Designing a helical minibinder against CheD

The target is CheD, a probable bacterial chemoreceptor glutamine deamidase.

Target sequence: MRTVRVGIAESGVVVNPDSVTTLGLGSCVGVTLYDERKKIGGMVHVMLPSTELAKGGDFNKSKFADSGVPDLVDQMVRFGADRRRLVAKMAGGAQMFSVGGSGESILKIGSRNVEACRKALVGLGIPIVAEDTGGTWGRTVVLFAESGILEIRAIGRAKNQI

Starting binder, 80 residues: NLIRKLQREFPKFLRRFRKLEEEIEEKEKDDDDEEEVEELREALFELLKSQVLVFKELMRIARKLEKDDDDDDDDDEEEQ

Modelled complex:
Amino acid sequence: MRTVRVGIAESGVVVNPDSVTTLGLGSCVGVTLYDERKKIGGMVHVMLPSTELAKGGDFNKSKFADSGVPDLVDQMVRFGADRRRLVAKMAGGAQMFSVGGSGESILKIGSRNVEACRKALVGLGIPIVAEDTGGTWGRTVVLFAESGILEIRAIGRAKNQI
Amino acid sequence: NLIRKLQREFPKFLRRFRKLEEEIEEKEKDDDDEEEVEELREALFELLKSQVLVFKELMRIARKLEKDDDDDDDDDEEEQ
Repeated sequence: MRTVRVGIAESGVVVNPDSVTTLGLGSCVGVTLYDERKKIGGMVHVMLPSTELAKGGDFNKSKFADSGVPDLVDQMVRFGADRRRLVAKMAGGAQMFSVGGSGESILKIGSRNVEACRKALVGLGIPIVAEDTGGTWGRTVVLFAESGILEIRAIGRAKNQI
Repeated sequence: NLIRKLQREFPKFLRRFRKLEEEIEEKEKDDDDEEEVEELREALFELLKSQVLVFKELMRIARKLEKDDDDDDDDDEEEQ
């Protein structure tokens, strides 16, 4: 079994019996996709909610929810997944900064990332079957291609599986 | 005043981060879970890296937004 590591603003796809992990989910969101029949899993570490926040002339699809989530679907299909079987899970999106920001503030970047990832998945017709988002703590996650289980470890807390 | 809010929030994050580092040091004194301690240390390092990058992006965005607010000189186009 091999564990593929995905960094901030990166993505990866694994097949059984491998796993894919990302560390350091603070206000970033880890989105996973899984095809249970093919045993193909994917993960993207989303940093910002929208490509409209992109610096001009430089574009990394995995960095933004609105581009990174669709791009991960494309990667899954290229590995042989059936788009119609994909289910999603999300983790992260903690409020690491800006405790005083109200509603629409850019300082609420964690919740804005979660909502942008949700919007992208809903727009693609992909059901979100579980999530562990928000709070004020960092998370490490591991998706196992064999099972589709997402293991979540909040820093300083017990492991959780969804 | 998004820039000032961000500049205040980052030190608060660093204080919370230091508390987590202290908790890891306490676990090291026990020596009974060396692999778990190494996993926690790596997770904290990656969290710091990711939140520094997020902070830099938020500062860039905040400066752009405040510059756009300060570009009201175009409203005085009557000098045109």

The target's site consists mostly of loops, with hydrophobic Met96, Phe97, Leu107 and Ile155, accessible backbone around Gly24 and Ser27, and basic Arg5, Lys63 and Arg153. The binder meets it with two helices.

All structures and effects here are predicted rather than measured, and real binding may differ. Each design modifies the reference, the best binder so far, and is compared with it. Substitutions are always in the binder, and the residues they contact belong to the target.

Problem: Is the K5W+E46T+Q51E variant predicted to be a stronger binder?

Solution: No, much weaker, so the reference stays. Trp5 adds contact with Val99, but Thr46 gives up the second helix's salt bridge to target Arg5. Glu51 keeps glutamine's hydrogen bonds to Ser27 while placing a charge beside Met96. No single cause is isolated.

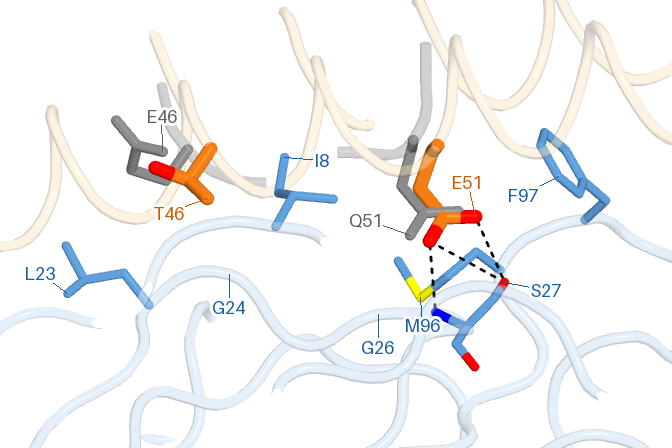
Q51E and E46T near target Leu23, Ser27 and Met96, with old side chains gray, new ones orange and target residues blue. The close-ups each come from a single predicted structure, whose polar contacts are dashed; the text counts only contacts that most of the models share.

Problem: Does A43S+E46R+E57D leave predicted binding unchanged?

Solution: Yes, essentially, and the reference stays. Ser43 gains a hydrogen bond to Thr140, while Arg46 loses the Arg5 salt bridge. The shorter Asp57 leaves Met47 but still pairs with Lys63. Gains and losses may cancel.

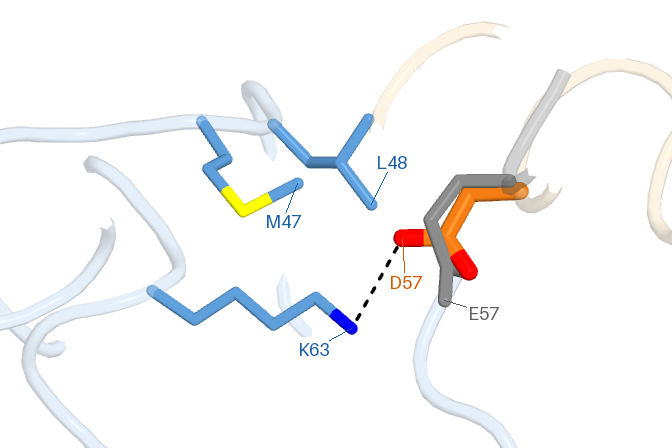
E57D with target Met47, Leu48 and Lys63.

Problem: Hypothetically, would K5Y+L47I+L58M make binding worse or better?

Solution: Much worse, by prediction, and it is dropped. Tyr5 gains backbone hydrogen bonds and Met58 reaches Leu107, but Ile47, midway along the second helix, loses Met96. Branching near the backbone may fit this spot poorly.

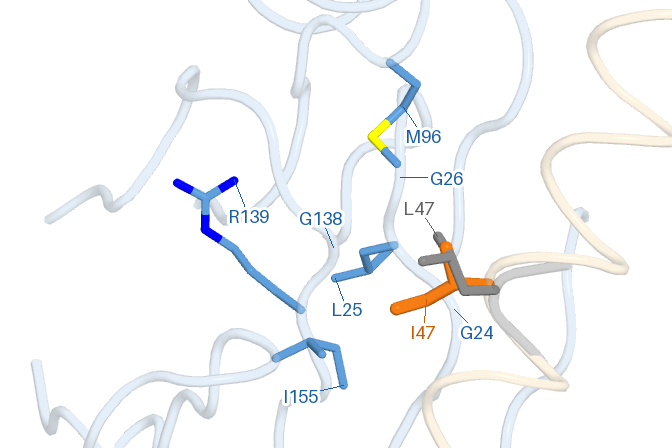
L47I with target Gly24, Met96, Gly138 and Ile155.

Problem: Does modelled binding get worse or better with K5L+E42K+A43Y?

Solution: Worse, most likely, so the reference stands. Leu5 still rests on Leu107, and Tyr43 adds a hydrogen bond to the Gly138 backbone. However, Lys42 replaces an acid paired with target Arg5, a plausibly costly charge reversal.

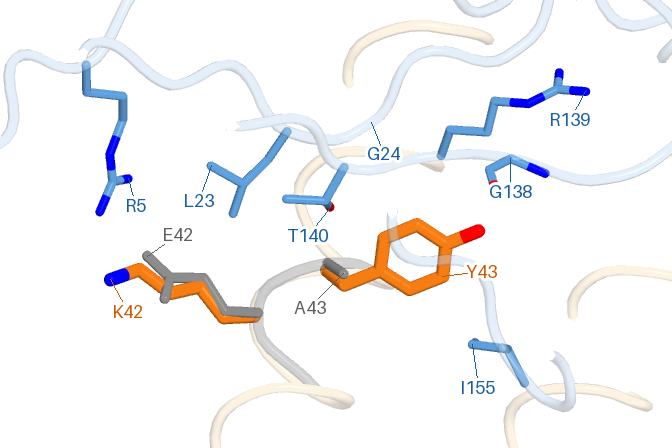
A43Y and E42K with target Arg5, Leu23 and Gly138.

Problem: What is the expected binding outcome of K5M+A43D+S50N?

Solution: Probably improved binding, and this becomes the reference. Ala43 only touched Ile155, whereas Asp43 also hydrogen-bonds to Thr140 and pairs with Arg153. Asn50 keeps serine's bond to the Gly24 backbone, adds one to the Leu23 backbone and touches Ile8. Met5 retains Leu107. Better polar complementarity seems likely, though the credit is shared.

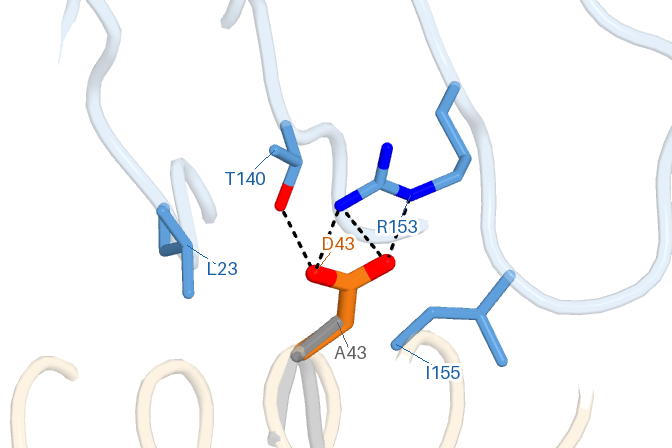
A43D with target Thr140, Arg153 and Ile155.

Problem: Is F55Y+E57D+K64E a stronger binder in the model?

Solution: No, it binds about as well and is not kept. Tyr55 only grazes Phe97, as phenylalanine did, Asp57 preserves the Lys63 salt bridge, and position 64 has no lasting contact either way.

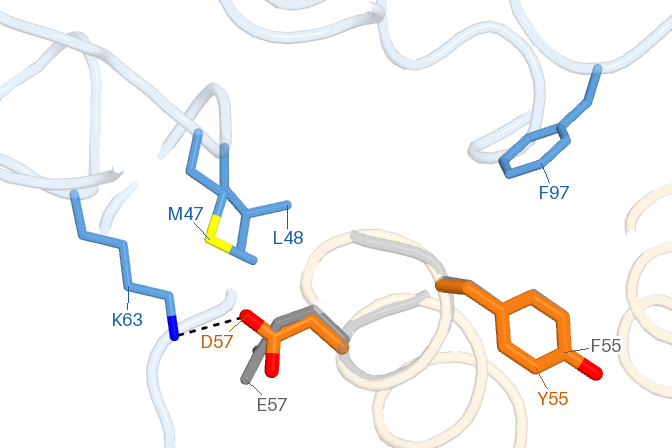
E57D and F55Y with target Met47, Lys63 and Phe97.

Problem: Does E9I+E42K+V54W+E79Y leave computed binding unchanged?

Solution: No, it falls sharply, and the reference stays. Ile9 loses a hydrogen bond to the Ser98 backbone, and Lys42 again breaks the Arg5 pairing. Trp54 reaches beyond Met47 to Ser27, Phe97 and Ile109, but binder Leu58 loses Phe97, suggesting crowding. Tyr79 lies away from the interface.

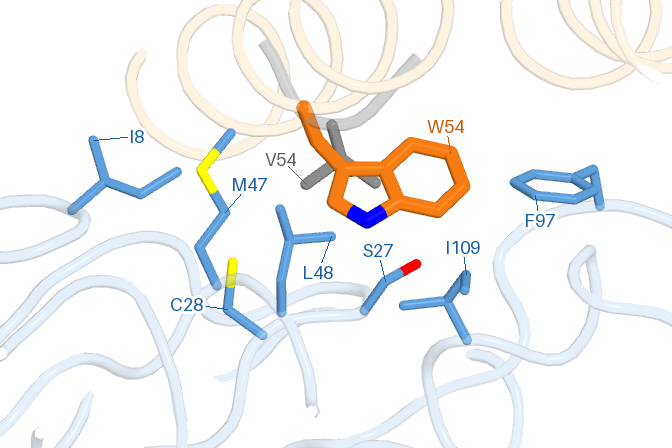
V54W with target Ser27, Met47, Phe97 and Ile109.

Problem: Would E9D+L53M+A62V make predicted binding worse or better?

Solution: Worse, so it is set aside. Asp9, on the first helix, loses both Phe97 and the Ser98 hydrogen bond. Met53 keeps Ile8, and Val62 loses a faint touch on Ile106. Binder Met5 also slips off Leu107, so thinner hydrophobic packing may contribute.

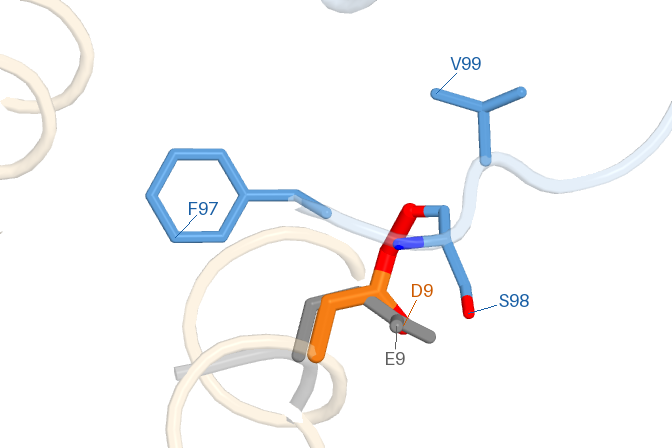
E9D with target Phe97, Ser98 and Val99.

Problem: Does expected binding get worse or better with E9Y+L53W+L58H?

Solution: Worse, most likely, and the reference holds. Tyr9 trades Ser98 for Val99 and Leu107, and Trp53 adds Met47. The more polar His58 keeps Ile109 but loses Phe97 and Ile106, perhaps outweighing those additions.

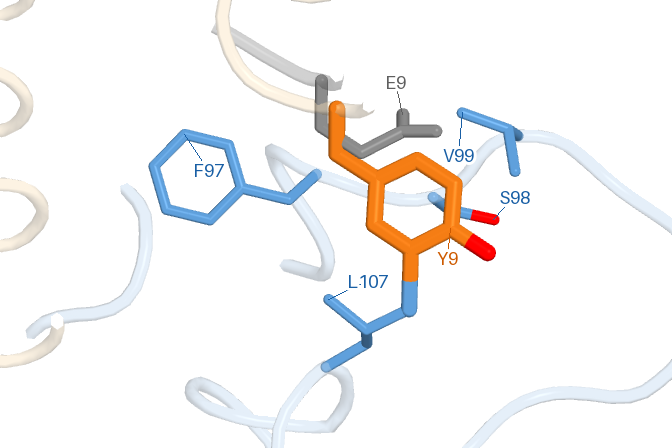
E9Y with target Phe97, Ser98, Val99 and Leu107.

Problem: What is the expected binding outcome of L6Y+N50H+E57K+L58F?

Solution: Probably greatly diminished binding, so nothing carries forward. Tyr6 keeps Leu107, and His50 keeps the backbone hydrogen bonds. Lys57, however, turns the Lys63 salt bridge into a meeting of like charges, and Phe58 shifts from Phe97 toward Leu48. Either could be costly.

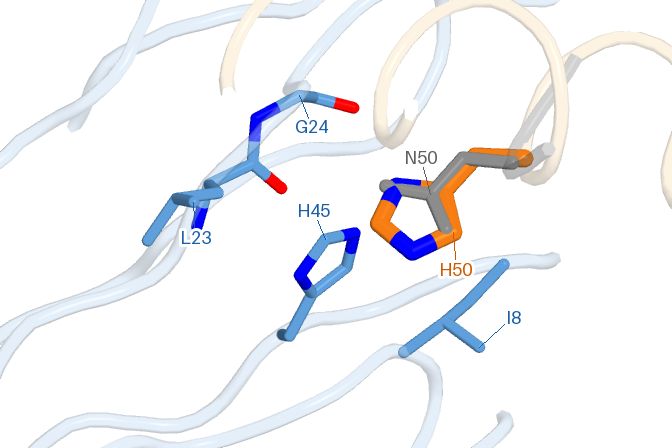
N50H with target Ile8, Leu23, Gly24 and His45.

Problem: Is E9A+F17V+L40A+E57D predicted to be a stronger binder?

Solution: Yes, stronger, and it becomes the reference. Ala9 gives up Ser98 but keeps Phe97, and Asp57 holds Met47, Leu48 and Lys63. Val17 stays clear of the target, while Ala40 just brushes Ile155. These contacts do not explain the gain, and earlier designs containing E57D show none.

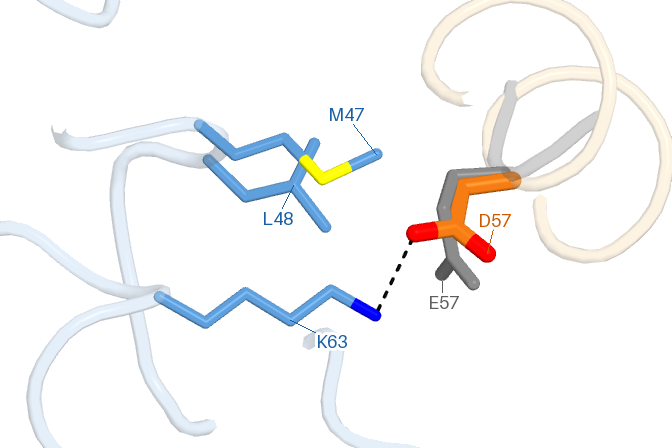
E57D with target Met47, Leu48 and Lys63.

Problem: Does M5L+E26Q+K27R leave modelled binding unchanged?

Solution: Yes, about unchanged, so the reference stays. Leu5 keeps Val99 but exchanges Leu107 for Glu104, while Gln26 and Arg27 make no lasting contact. Binder Leu2 and Leu6 also leave Leu107, suggesting that this edge can rearrange.

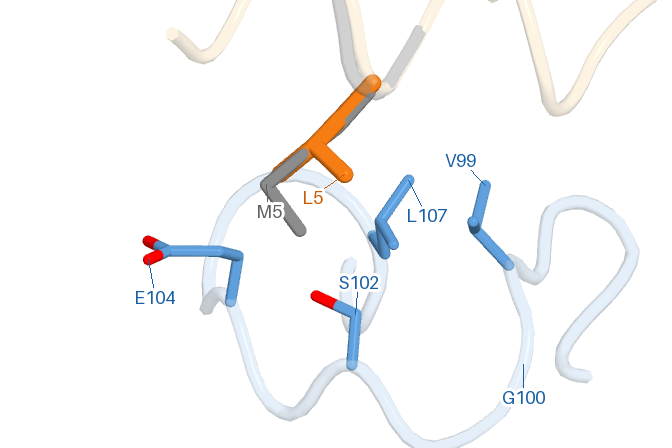
M5L with target Val99, Glu104 and Leu107.

Problem: Hypothetically, would A9D+R16M+L53I make binding worse or better?

Solution: Worse, by prediction, and it is dropped. Asp9 puts a charge against Phe97. Met16 touches Met96 but cannot make arginine's hydrogen bond to the Thr136 backbone, and Ile53 adds Met47 to Ile8. Both designs containing Asp9 decline, though both also alter binder Leu53.

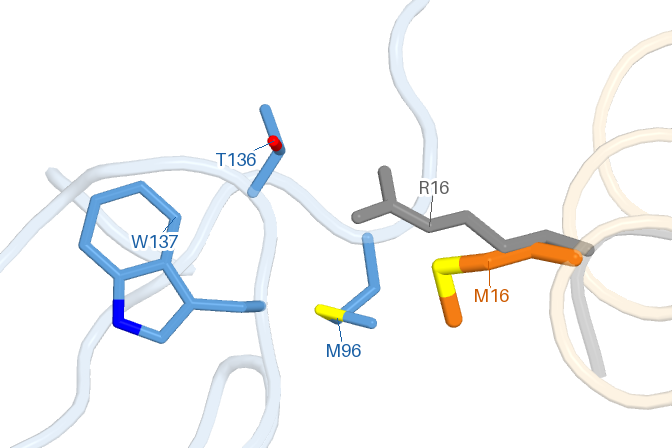
R16M with target Met96, Thr136 and Trp137.

Problem: Does computed binding get worse or better with K12S+L47V+F55M+L58F?

Solution: Much worse, most likely, and the reference stands. Ser12 still grazes Ser98 and Met55 keeps Phe97, but the smaller Val47 loses Met96 and Ile155, and Phe58 again misses Phe97. The hydrophobic center of the interface probably loosens.

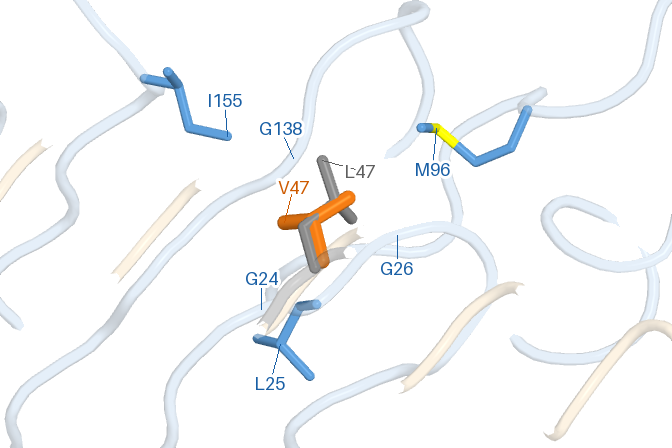
L47V with target Gly24, Met96, Gly138 and Ile155.

Problem: What is the expected binding outcome of D43E+F55L+L58V+R60W?

Solution: Probably much weaker binding, so it is not kept. The longer Glu43 still pairs with Arg153 but loses the Thr140 hydrogen bond and Ile155. Leu55 keeps Phe97, whereas Val58 loses it. Trp60 removes a like charge near Lys63, but also a hydrogen bond to the backbone of target Leu53. Several losses may add up.

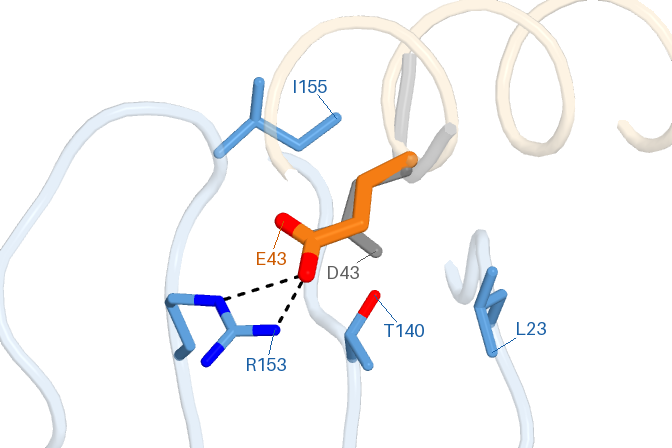
D43E with target Thr140, Arg153 and Ile155.

Problem: Is R16K+E39I+E46D+I61V a stronger binder in the model?

Solution: No, it binds about as well, and the reference stays. Lys16 loses the Thr136 hydrogen bond, while Asp46 restores a salt bridge to Arg5. Ile39 still lies against Arg153, and Val61 keeps target Leu53 and adds Ile106. These positions appear tolerant.

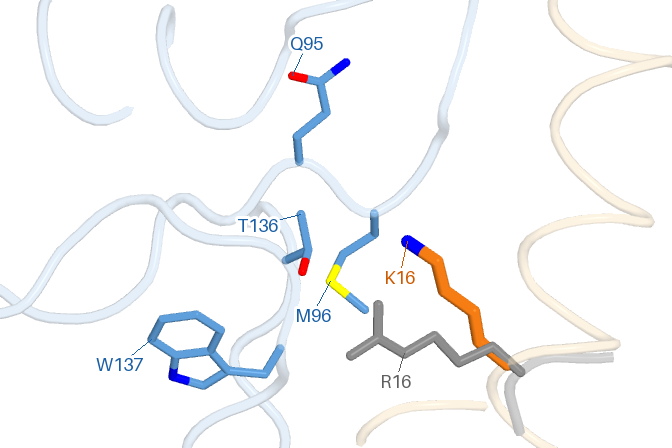
R16K with target Gln95, Met96 and Thr136.

Problem: Does M5L+E46A+Q51E leave predicted binding unchanged?

Solution: Yes, essentially, so the reference remains. Leu5 again trades Leu107 for Glu104, Ala46 keeps Leu23, and Glu51 retains the Ser27 hydrogen bonds while adding Gly26 and Phe97. Q51E is tolerated here, so it may not explain the first design's decline.

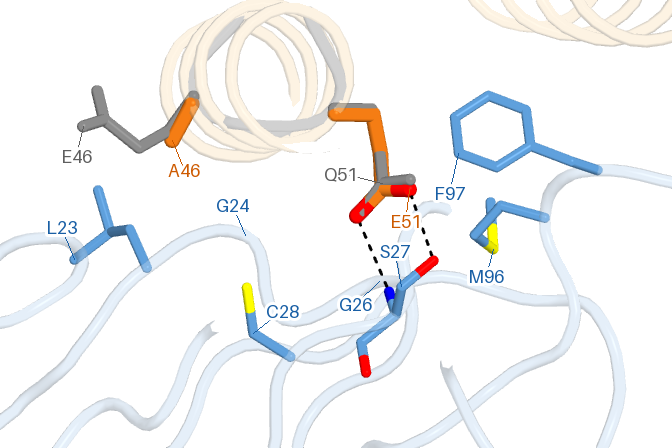
Q51E and E46A with target Leu23, Ser27 and Phe97.

Problem: Would Q51D+I61M+D68A make expected binding worse or better?

Solution: Neither, and the reference stays. Asp51, though shorter than glutamine, still hydrogen-bonds to Ser27 through both side chain and backbone, which may be what counts here. Met61 keeps target Leu53, and position 68 remains outside the interface.

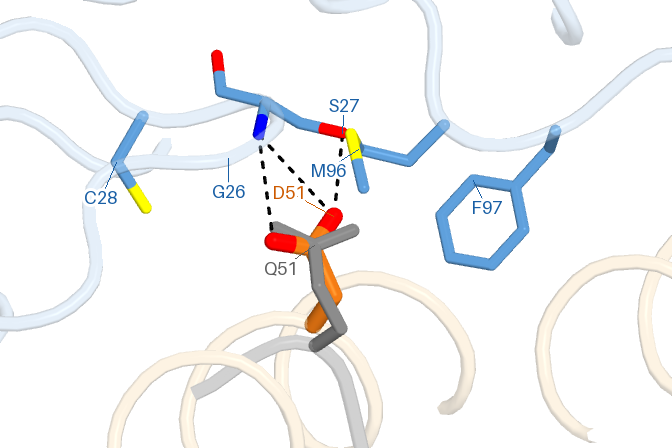
Q51D with target Gly26, Ser27, Met96 and Phe97.

The best design overall carries K5M+E9A+F17V+L40A+A43D+S50N+E57D. It is predicted to bind better than the start, with a confidently modelled interface.

Final binder: NLIRMLQRAFPKFLRRVRKLEEEIEEKEKDDDDEEEVEEAREDLFELLKNQVLVFKDLMRIARKLEKDDDDDDDDDEEEQ

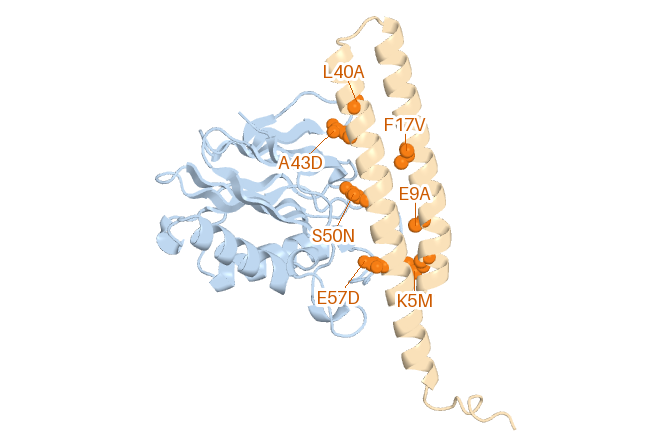
The final complex, with the target pale blue, the binder pale orange and side chains that differ from the start as orange spheres.

Because substitutions come in groups, what this target wants is inferred. The predictions favor a hydrophobic center, with binder Leu47 against Met96 and Ile155, and Leu58 against Phe97 and Ile109. Every design replacing either leucine fares worse. Binder Phe10 and Phe13 also cover Phe97, and a small Ala9 fits alongside.

Around that center, the predictions favor acids at binder positions 42, 43 and 57, facing target Arg5, Arg153 and Lys63, with aspartate at 43 also reaching Thr140. They favor Asn50 against the Leu23 and Gly24 backbone, and an amide or acid at 51 for Ser27. Position 46 is more forgiving. They disfavor lysine at 42 or 57, valine or isoleucine at 47 and, more tentatively, aspartate at 9, tryptophan at 54 and replacing binder Leu53.